User: How can a nanobody grip a site that mixes an exposed strand, greasy patches and charges of both signs? The target is an S9 family serine peptidase from Ligilactobacillus equi, possibly just one domain.

Target sequence: MGDKMITIQTKEIMGLPFLEVVKPELKQTAAPLVVFYHGWTGCKEEVLGQALEIAKHNIRVLLPDALYHGDRQDGQVESHQLEFWQIVVNSVKEFPQLVQAYQEADLVTPKQIGVAGMSMGGITTNAIFTLYPWVDAAVCLEGTPQLMKFAHYLIENLPGDLNLDPAYIEEQISRLAVLDLSQQAKKIAGRPLHFWHGTADSTIPFEVTWDFYQDVKAFSYGRNVTFTAKQGGVHKIKHETMVEMGQKFAEYFGK

Starting nanobody: QVQLQESGGGLVQAGDSLRLSCAASGRVSSGYLMGWFRQAPGKEREFVAASGDYTLYADSVKGRFTISRNNAKNTVYLQMNSLKPEDTAVYYCVAIDQSGVDAGGPLSAFGYWGQGTQVTVSS

Co-folded model of the target and the binder:
């Protein structure tokens, strides 16, 4: 019986399709829970490698499809590029329902709820961590907690022929404040939060995430915030980064 | 560059068995996660099974399907027992490089894909 096995089940809760990734011996047992969010244009199947590296540490992993992605596609996801923040906000709203379903089934070890994600999913991760103090730990891969600053960065890179009203844009960005951890950093509240980011990343600029880390690490509420800066790294996740994330959650949940 | 060639598909009755094979050519090391996705008509591709340092199974096939691998021949096998009509699909072999090369965006996460082999299970 030396086989190492993990099971993958497609599930849906209130219209939210997701994958459950867990060792078969834990399928009906309380275990730590991590929800992992994929990036822009991705889908839940594309992050099975990330899920595997967490699940091998006796953690249940859930992989939801973001709105308009994967099993929720209504065409090309790129046609929804102006809905980027609506997609993030939708995932934030759906997160408690997903966790509650597993809590009601007695499948979650108390106080062992984590959230993680890559790129857009990393932004979603920080928004969830900000809004829900009952999330016990988070790992952000090549995302950022500085939602408003990144929203301004995205505006600077929009095609100039869209003719968007600047006042309307600033109002939409201001609505992100409630989800922006940099606007309310004390909400970290000593909870573990780990960042991984390549120093040459220009898709989600390294400095936007690094500057946040530098600002919070000196305070007691930020004492458990950690950062791995990959020298020369671009906007790309290697297997070693997936392994690092799994080890962080194993540490956070005593595994 | 890796090329994957599936074989072993066919038409069978419910309850029958089939064994799929996927032979890889090119530079496929023991560090690759090799496995199978399937696609039924009008549906999205879904994960079936994969062999690496952990063996991964979709819950719907666990106990009925067994994945195995011959690294010397760069070949992965899917033994499919107790077949059901809902197993009807085109089965695609996949090889995903886990050996420390960069894994990026959606396309690189799946690695290399075969052309598929049809499995049809009649009631």
């Amino acid at each position: 019986m030396g086989d190492k096995m993990i099971t993958i089940q497609t599930k849906e809760i209130m219209g939210l399709p997701f994958l459950e990734v867990v060792k078969p011996e834990l399928k009906q047992t309380a275990a730590p829970l991590v929800v992992f969010y994929h990036g822009w244009t991705g889908c839940k199947e594309e992050v099975l490698g990330q899920a595997l590296e967490i699940a091998k540490h006796n953690i249940r992993v859930l992989l939801p499809d973001a709105l308009y992605h994967g099993d929720r596609q209504d065409g090309q996801v790129e046609s929804h590029q102006l809905e980027f923040w609506q997609i993030v906000v939708n995932s934030v709203k759906e997160f408690p329902q997903l966790v509650q379903a597993y809590q009601e089934a007695d499948l979650v070890t108390p106080k062992q709820i984590g959230v993680a994600g890559m790129s857009m999913g990393g932004i979603t991760t920080n928004a969830i961590f900000t809004l829900y103090p009952w999330v016990d730990a988070a790992v952000c891969l090549e995302g950022t907690p500085q939602l408003m600053k990144f929203a301004h960065y995205l505006i600077e890179n929009l095609p100039g022929d869209l003719n968007l009203d600047p006042a309307y844009i600033e109002e939409q960005i201001s609505r992100l404040a409630v989800l922006d951890l940099s606007q309310q950093a004390k909400k970290i509240a000593g909870r573990p939060l780990h960042f991984w980011h390549g120093t040459a990343d220009s898709t989600i600029p390294f400095e936007v995430t690094w500057d946040f880390y530098q600002d919070v690490k000196a305070f007691s509420y930020g004492r458990n915030v950690t950062f791995t800066a990959k020298q020369g790294g671009v906007h790309k996740i290697k297997h070693e980064t997936m392994v690092e994330m799994g080890q962080k959650f194993a540490e956070y949940f005593g595994k | 560059q890796v090329q994957l060639q599936e074989s072993g598909g066919g038409l069978v009755q419910a309850g029958d068995s089939l064994r799929l094979s996927c032979a890889a050519s090119g530079r496929v090391s023991s560090g690759y996660l090799m496995g199978w996705f399937r696609q039924a008509p009008g549906k999205e591709r879904e994960f079936v099974a994969a062999s690496g340092d952990y063996t991964l199974y979709a819950d719907s096939v666990k106990g009925r399907f067994t994945i195995s691998r011959n690294n010397a021949k760069n070949t992965v096998y899917l033994q499919m027992n107790s077949l059901k009509p809902e197993d009807t699909a085109v089965y695609y072999c996949v090889a995903i490089d886990q050996s420390g090369v960069d894994a990026g965006g959606p396309l690189s996460a799946f690695g290399y894909w075969g052309q598929g082999t049809q499995v049809t299970v009649s009631s």

Model: It has to satisfy backbone hydrogen bonds and cover nonpolar surface without stranding charges. Every structure and outcome here is computed from modelled complexes, not measured. Numbering runs sequentially along each chain, with no antibody scheme.

At the start, the binder's CDR2 pairs with the target's strand, T55, Y57 and D59 making backbone hydrogen bonds along target K4, I6 and I8. Binder Y54 and L56 cover target L52, while D53 forms a salt bridge with target K56. In CDR3, F110 rests on target E46.

User: Each trial mutates the current lead, initially this nanobody. What does S108G+A109K do in CDR3?

Model: The modelled interaction gets much stronger, making this the current lead. A109 only grazes target E46, whereas K109 hydrogen-bonds to target T41, including its backbone. Binder Q98 also gains contact with target H239. Position 108 has no steady contact either way. Lysine's reach is a plausible explanation, though glycine may help by letting the loop bend.

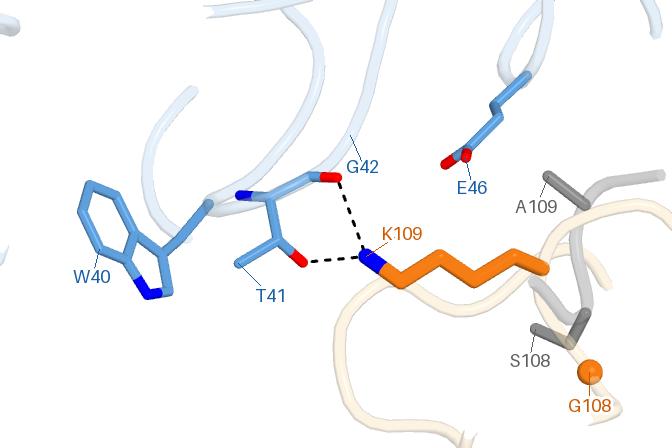
S108G+A109K near target T41 and E46, with old side chains gray, new ones orange and target residues blue. Dashes in these pictures mark polar contacts in a single prediction; the text goes by what most predictions agree on, which may be fewer bonds.

User: What about Y54Q+S99K+D102S+A103Q?

Model: It scores far below the current lead, with no reliable pose. Y54Q removes a CDR2 ring that lies against target K4, I6, L52 and K56. In CDR3, S99K puts a positive charge where serine meets target K238, while D102 and A103 have little or no contact to lose. Lost packing and repulsion are both possible causes.

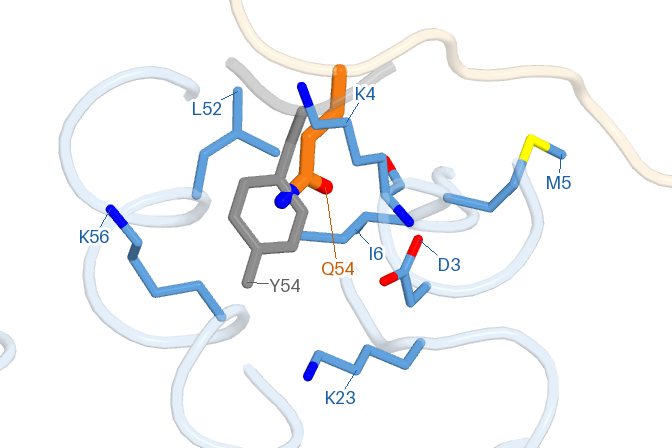
Y54Q beside target K4, I6, L52 and K56.

User: And Y54I+Q98H+G100S?

Model: These are predicted to impair binding severely, leaving the placement uncertain. Isoleucine is hydrophobic but lacks tyrosine's broad, flat face. The CDR3 mutations also alter Q98, which lies against target H239 and M242, and G100, which brushes target I237, so the cause cannot be singled out.

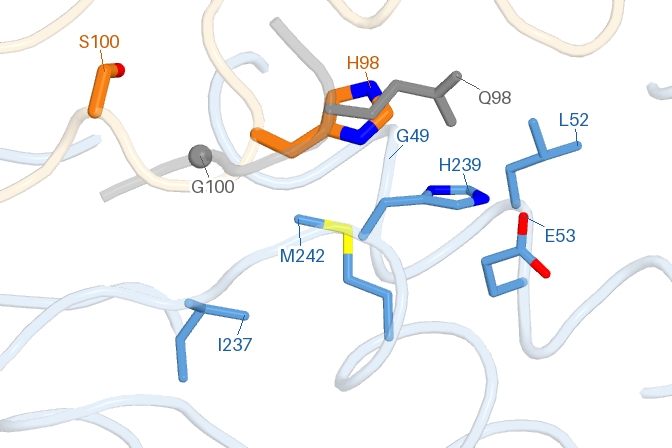
Q98H+G100S near target I237, H239 and M242.

User: How does Q98M fare alone?

Model: It scores level with the current lead and is not kept. Glutamine touches target H239 and M242; methionine touches G49 and M242. Trading one neighbour for another may explain the tie, and the amide appears dispensable.

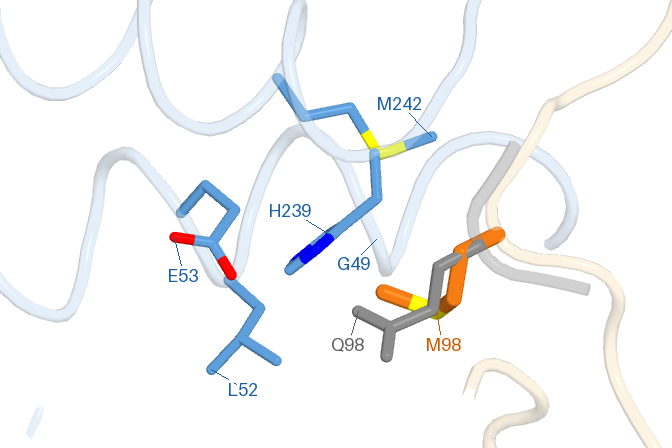
Q98M among target G49, H239 and M242.

User: What happens with A58I+Q98I+D102L+F110Y?

Model: The modelled interface deteriorates sharply, and no dependable pose emerges. A58I adds bulk within the paired CDR2 stretch, beside target T7 and I8. Q98I and D102L bring branched, greasy side chains into CDR3, and F110Y adds a hydroxyl to the ring lying on target E45 and E46. Any of these could disturb the fit.

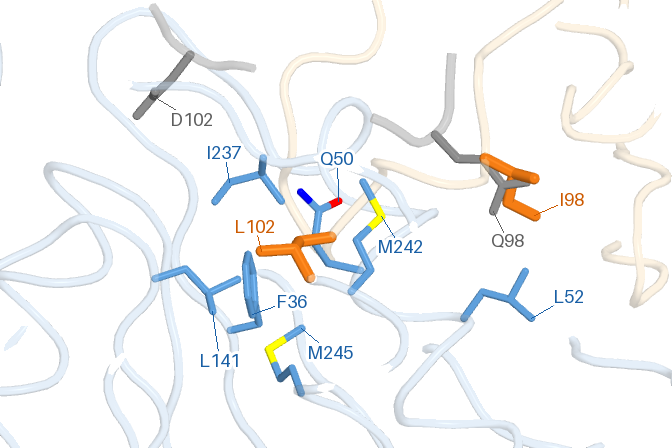
D102L+Q98I overlaid on the earlier pose, with target Q50, I237 and M242.

User: And S99Y+F110L?

Model: This pair scores far below the current lead, with no trustworthy arrangement of the complex. Tyrosine may be too large where serine meets target K238, or leucine may cover target E45 and E46 less well than a ring does.

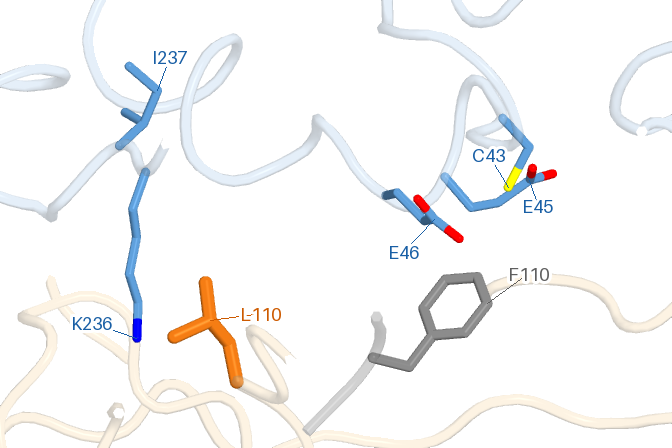
F110L overlaid on the earlier pose, near target C43, E45 and E46.

User: What does D53V+Y54P+L56I+A103G do?

Model: The modelled interaction gets far weaker, and the pose is unresolved. Valine cannot make D53's salt bridge, which in the current lead goes to target K4. Proline removes the ring at 54 and constrains the backbone, while L56I reshapes a side chain touching target I8 and L52. These CDR2 mutations seem likelier causes than A103G, at a position without steady contact.

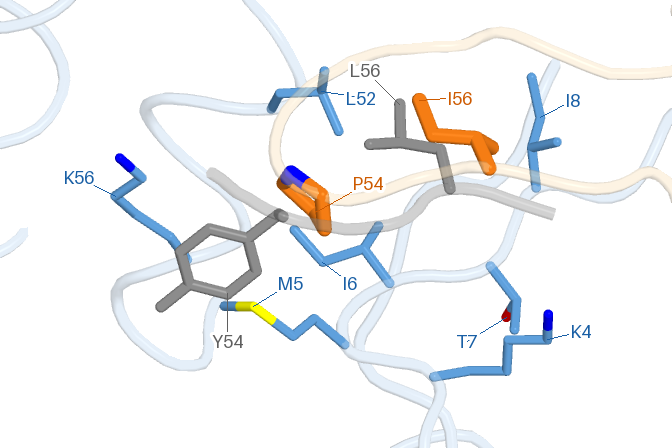
Y54P+L56I near target I6, I8 and L52.

User: How about L33I+Y54L+A58V+S99P?

Model: A large drop in binding is predicted, again without a credible pose. L33 in CDR1 and Y54 both touch target L52, so that patch is altered twice. Valine adds branching beside the target strand, and proline stiffens CDR3 near target K238. Losing the ring at 54 is a recurring suspect, though never tested alone.

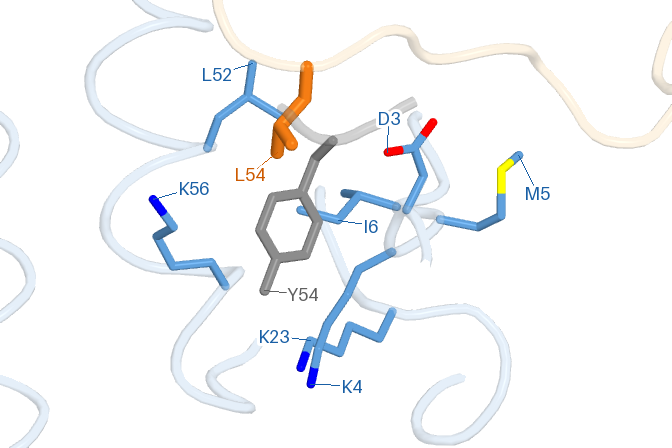
Y54L beside target K4, I6, L52 and K56.

User: And D59L+S99T+G100S?

Model: The score is essentially unchanged, so the current lead stays. L59 retains aspartate's backbone hydrogen bond to target I8 and its contact with Q9, suggesting that the charge is unnecessary. In CDR3, T99 only skims target K238, S100 meets target K236, and V101 gains a backbone bond to target I237. Binder Q98 and F110 lose contact with target H239 and E45 respectively, perhaps cancelling the gains.

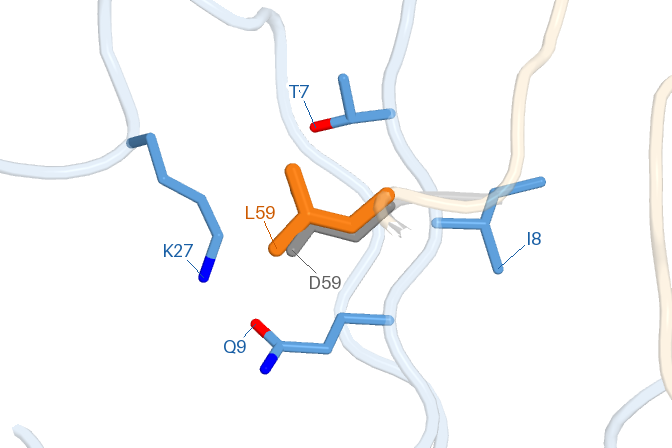
D59L beside target I8, Q9 and K27.

User: What comes of Q98M+S99G+L107N+K109R?

Model: The modelled interface improves, and this becomes the current lead. M98 lies against target G49 and H239. G99 gives up serine's packing on target K238 for light contact with Q50, I237 to H239, and M242. R109 still hydrogen-bonds to target T41, though not to its backbone, and position 107 stays without steady contact. Since Q98M alone is neutral, the gain probably needs the others, perhaps glycine letting the loop settle closer.

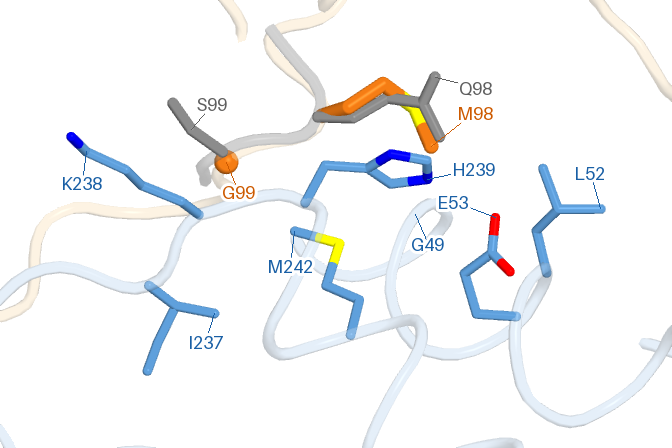
Q98M+S99G near target G49, K238, H239 and M242.

User: What does D53W do?

Model: It scores far below the current lead, and the binder has no well-defined position. This single mutation replaces a small acid, salt-bridged to target K4, with a bulky neutral ring. Lost charge pairing, crowding or both could be responsible.

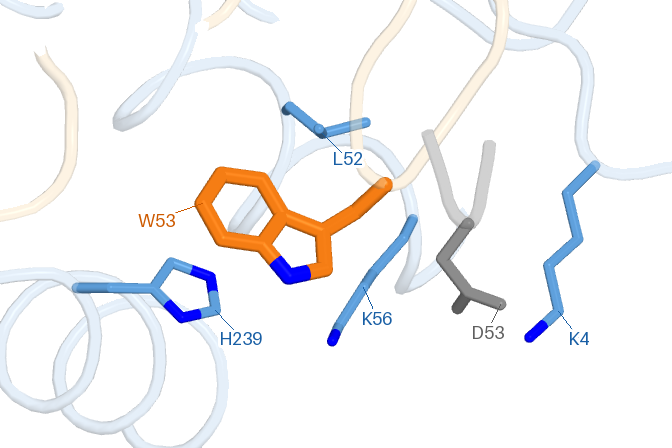
D53W near target K4, L52 and K56.

User: And V101F?

Model: Predicted binding holds steady, and the mutation is not kept. In CDR3, phenylalanine preserves valine's contact with target E46 and also reaches target M118. There appears to be room for the ring, but little reward.

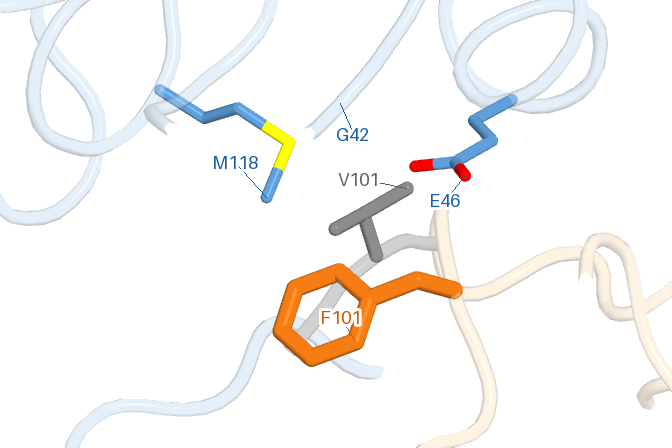
V101F near target G42, E46 and M118.

User: What about G52S?

Model: It is predicted to improve binding and joins the current lead. Glycine has no steady contact, whereas serine just reaches target L52. Nearby, binder Y54 gains contact with target M5, and Y57 loses a backbone hydrogen bond to target T7. These shifts do not clearly explain the gain; serine may steady CDR2 by restricting its backbone.

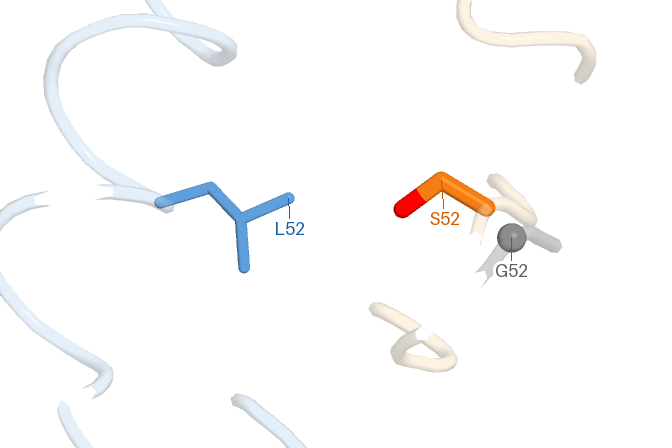
G52S beside target L52.

User: How does Y54N+A58L+D102E fare?

Model: The modelled interaction gets weaker, so the current lead stands. N54 hydrogen-bonds to the backbone of target K4 and still touches L52, but gives up tyrosine's contacts with M5, I6 and K56. Binder L56 also loses target I6. L58 grazes the strand just as alanine does, and E102 gains target H235 and K236. Reduced coverage around the strand seems to outweigh the new contacts.

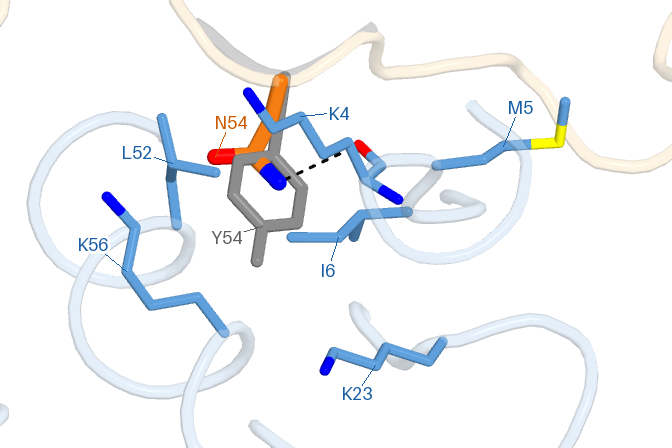
Y54N among target K4, M5, I6, L52 and K56.

User: And D53R+D102P+R109Y?

Model: The modelled interface deteriorates badly, leaving no convincing pose. In the current lead, D53 sits near target E53 but pairs with target K56. Arginine could suit that glutamate, yet it forfeits the salt bridge and may repel the lysine. The CDR3 mutations stiffen the loop at 102 and remove a positive charge beside target E46, so they may contribute too.

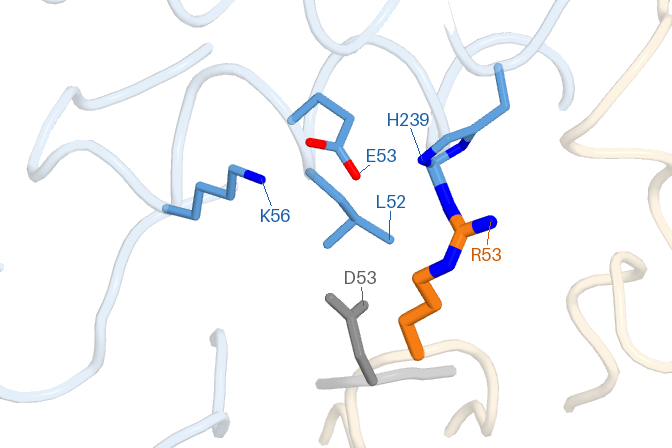
D53R near target E53 and K56.

User: What does L33M+T55E+D59I do?

Model: It scores above the current lead and replaces it. E55 keeps the backbone bonds to target K4 and I6. I59 keeps the bond to target I8 and contact with Q9, and adds K27. M33 shifts a faint contact from target L48 to L52, and framework K62 gains target T7. Isoleucine's preference for strands may help, but no mutation is isolated.

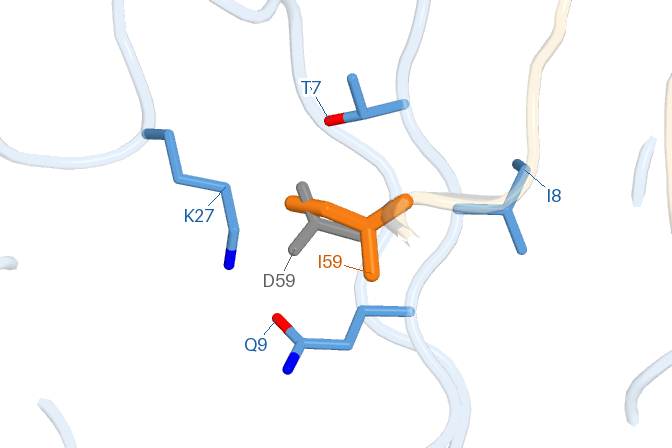
D59I beside target I8, Q9 and K27.

User: And Y54W+E55S?

Model: The two designs score about the same, so neither mutation is kept. Tryptophan covers the same target residues as tyrosine: K4, M5, I6, K23, L52 and K56. S55 retains both backbone bonds. This suggests that either ring serves at 54, while 55 works mainly through its backbone.

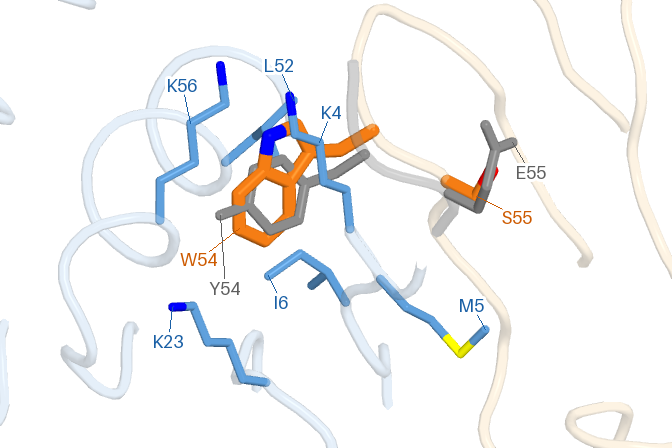
Y54W+E55S near target K4, I6, K23, L52 and K56.

User: Which design comes out best overall?

Model: The one carrying L33M+G52S+T55E+D59I+Q98M+S99G+L107N+S108G+A109R, which scores far above the start and has a confidently predicted interface.

Final nanobody: QVQLQESGGGLVQAGDSLRLSCAASGRVSSGYMMGWFRQAPGKEREFVAASSDYELYAISVKGRFTISRNNAKNTVYLQMNSLKPEDTAVYYCVAIDMGGVDAGGPNGRFGYWGQGTQVTVSS

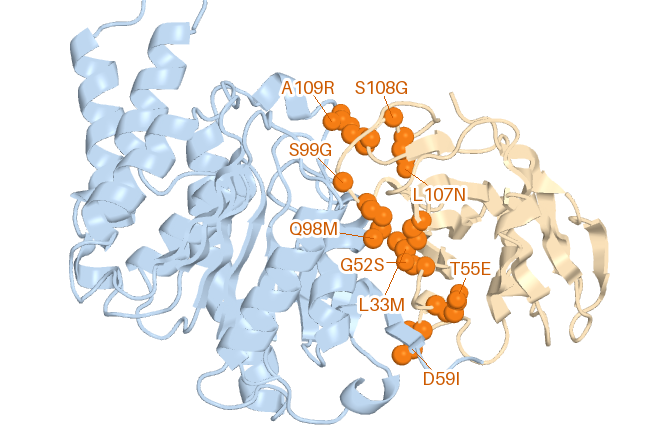
The whole final complex, with the target pale blue, the binder pale orange and side chains that differ from the start as orange spheres.

User: What does this target want from a binder?

Model: The predictions favor a CDR2 whose positions 55, 57 and 59 pair with the backbone of target K4, I6 and I8, with some freedom of side chain at 55 and 59. Around that pairing they favor serine at 52, aspartate at 53 facing a target lysine, a large aromatic at 54, and leucine at 56 over target I6, I8 and L52. Framework F37 and F47 cover target E45 and L48.

In CDR3, the best model has D97 salt-bridged to target K236, M98 against target H239 and M242, and G99 backbone-bonded to target I237. A long, basic side chain appears to suit 109, where arginine bonds to target T41 and E78, and F110 covers target C43, E45 and E46.

The clearest thing to avoid is replacing the acid at 53 with a bulky ring. Nonaromatic residues at 54, large or rigid ones at 99, and replacements for F110 also accompany weaker predicted binding, though always alongside other mutations.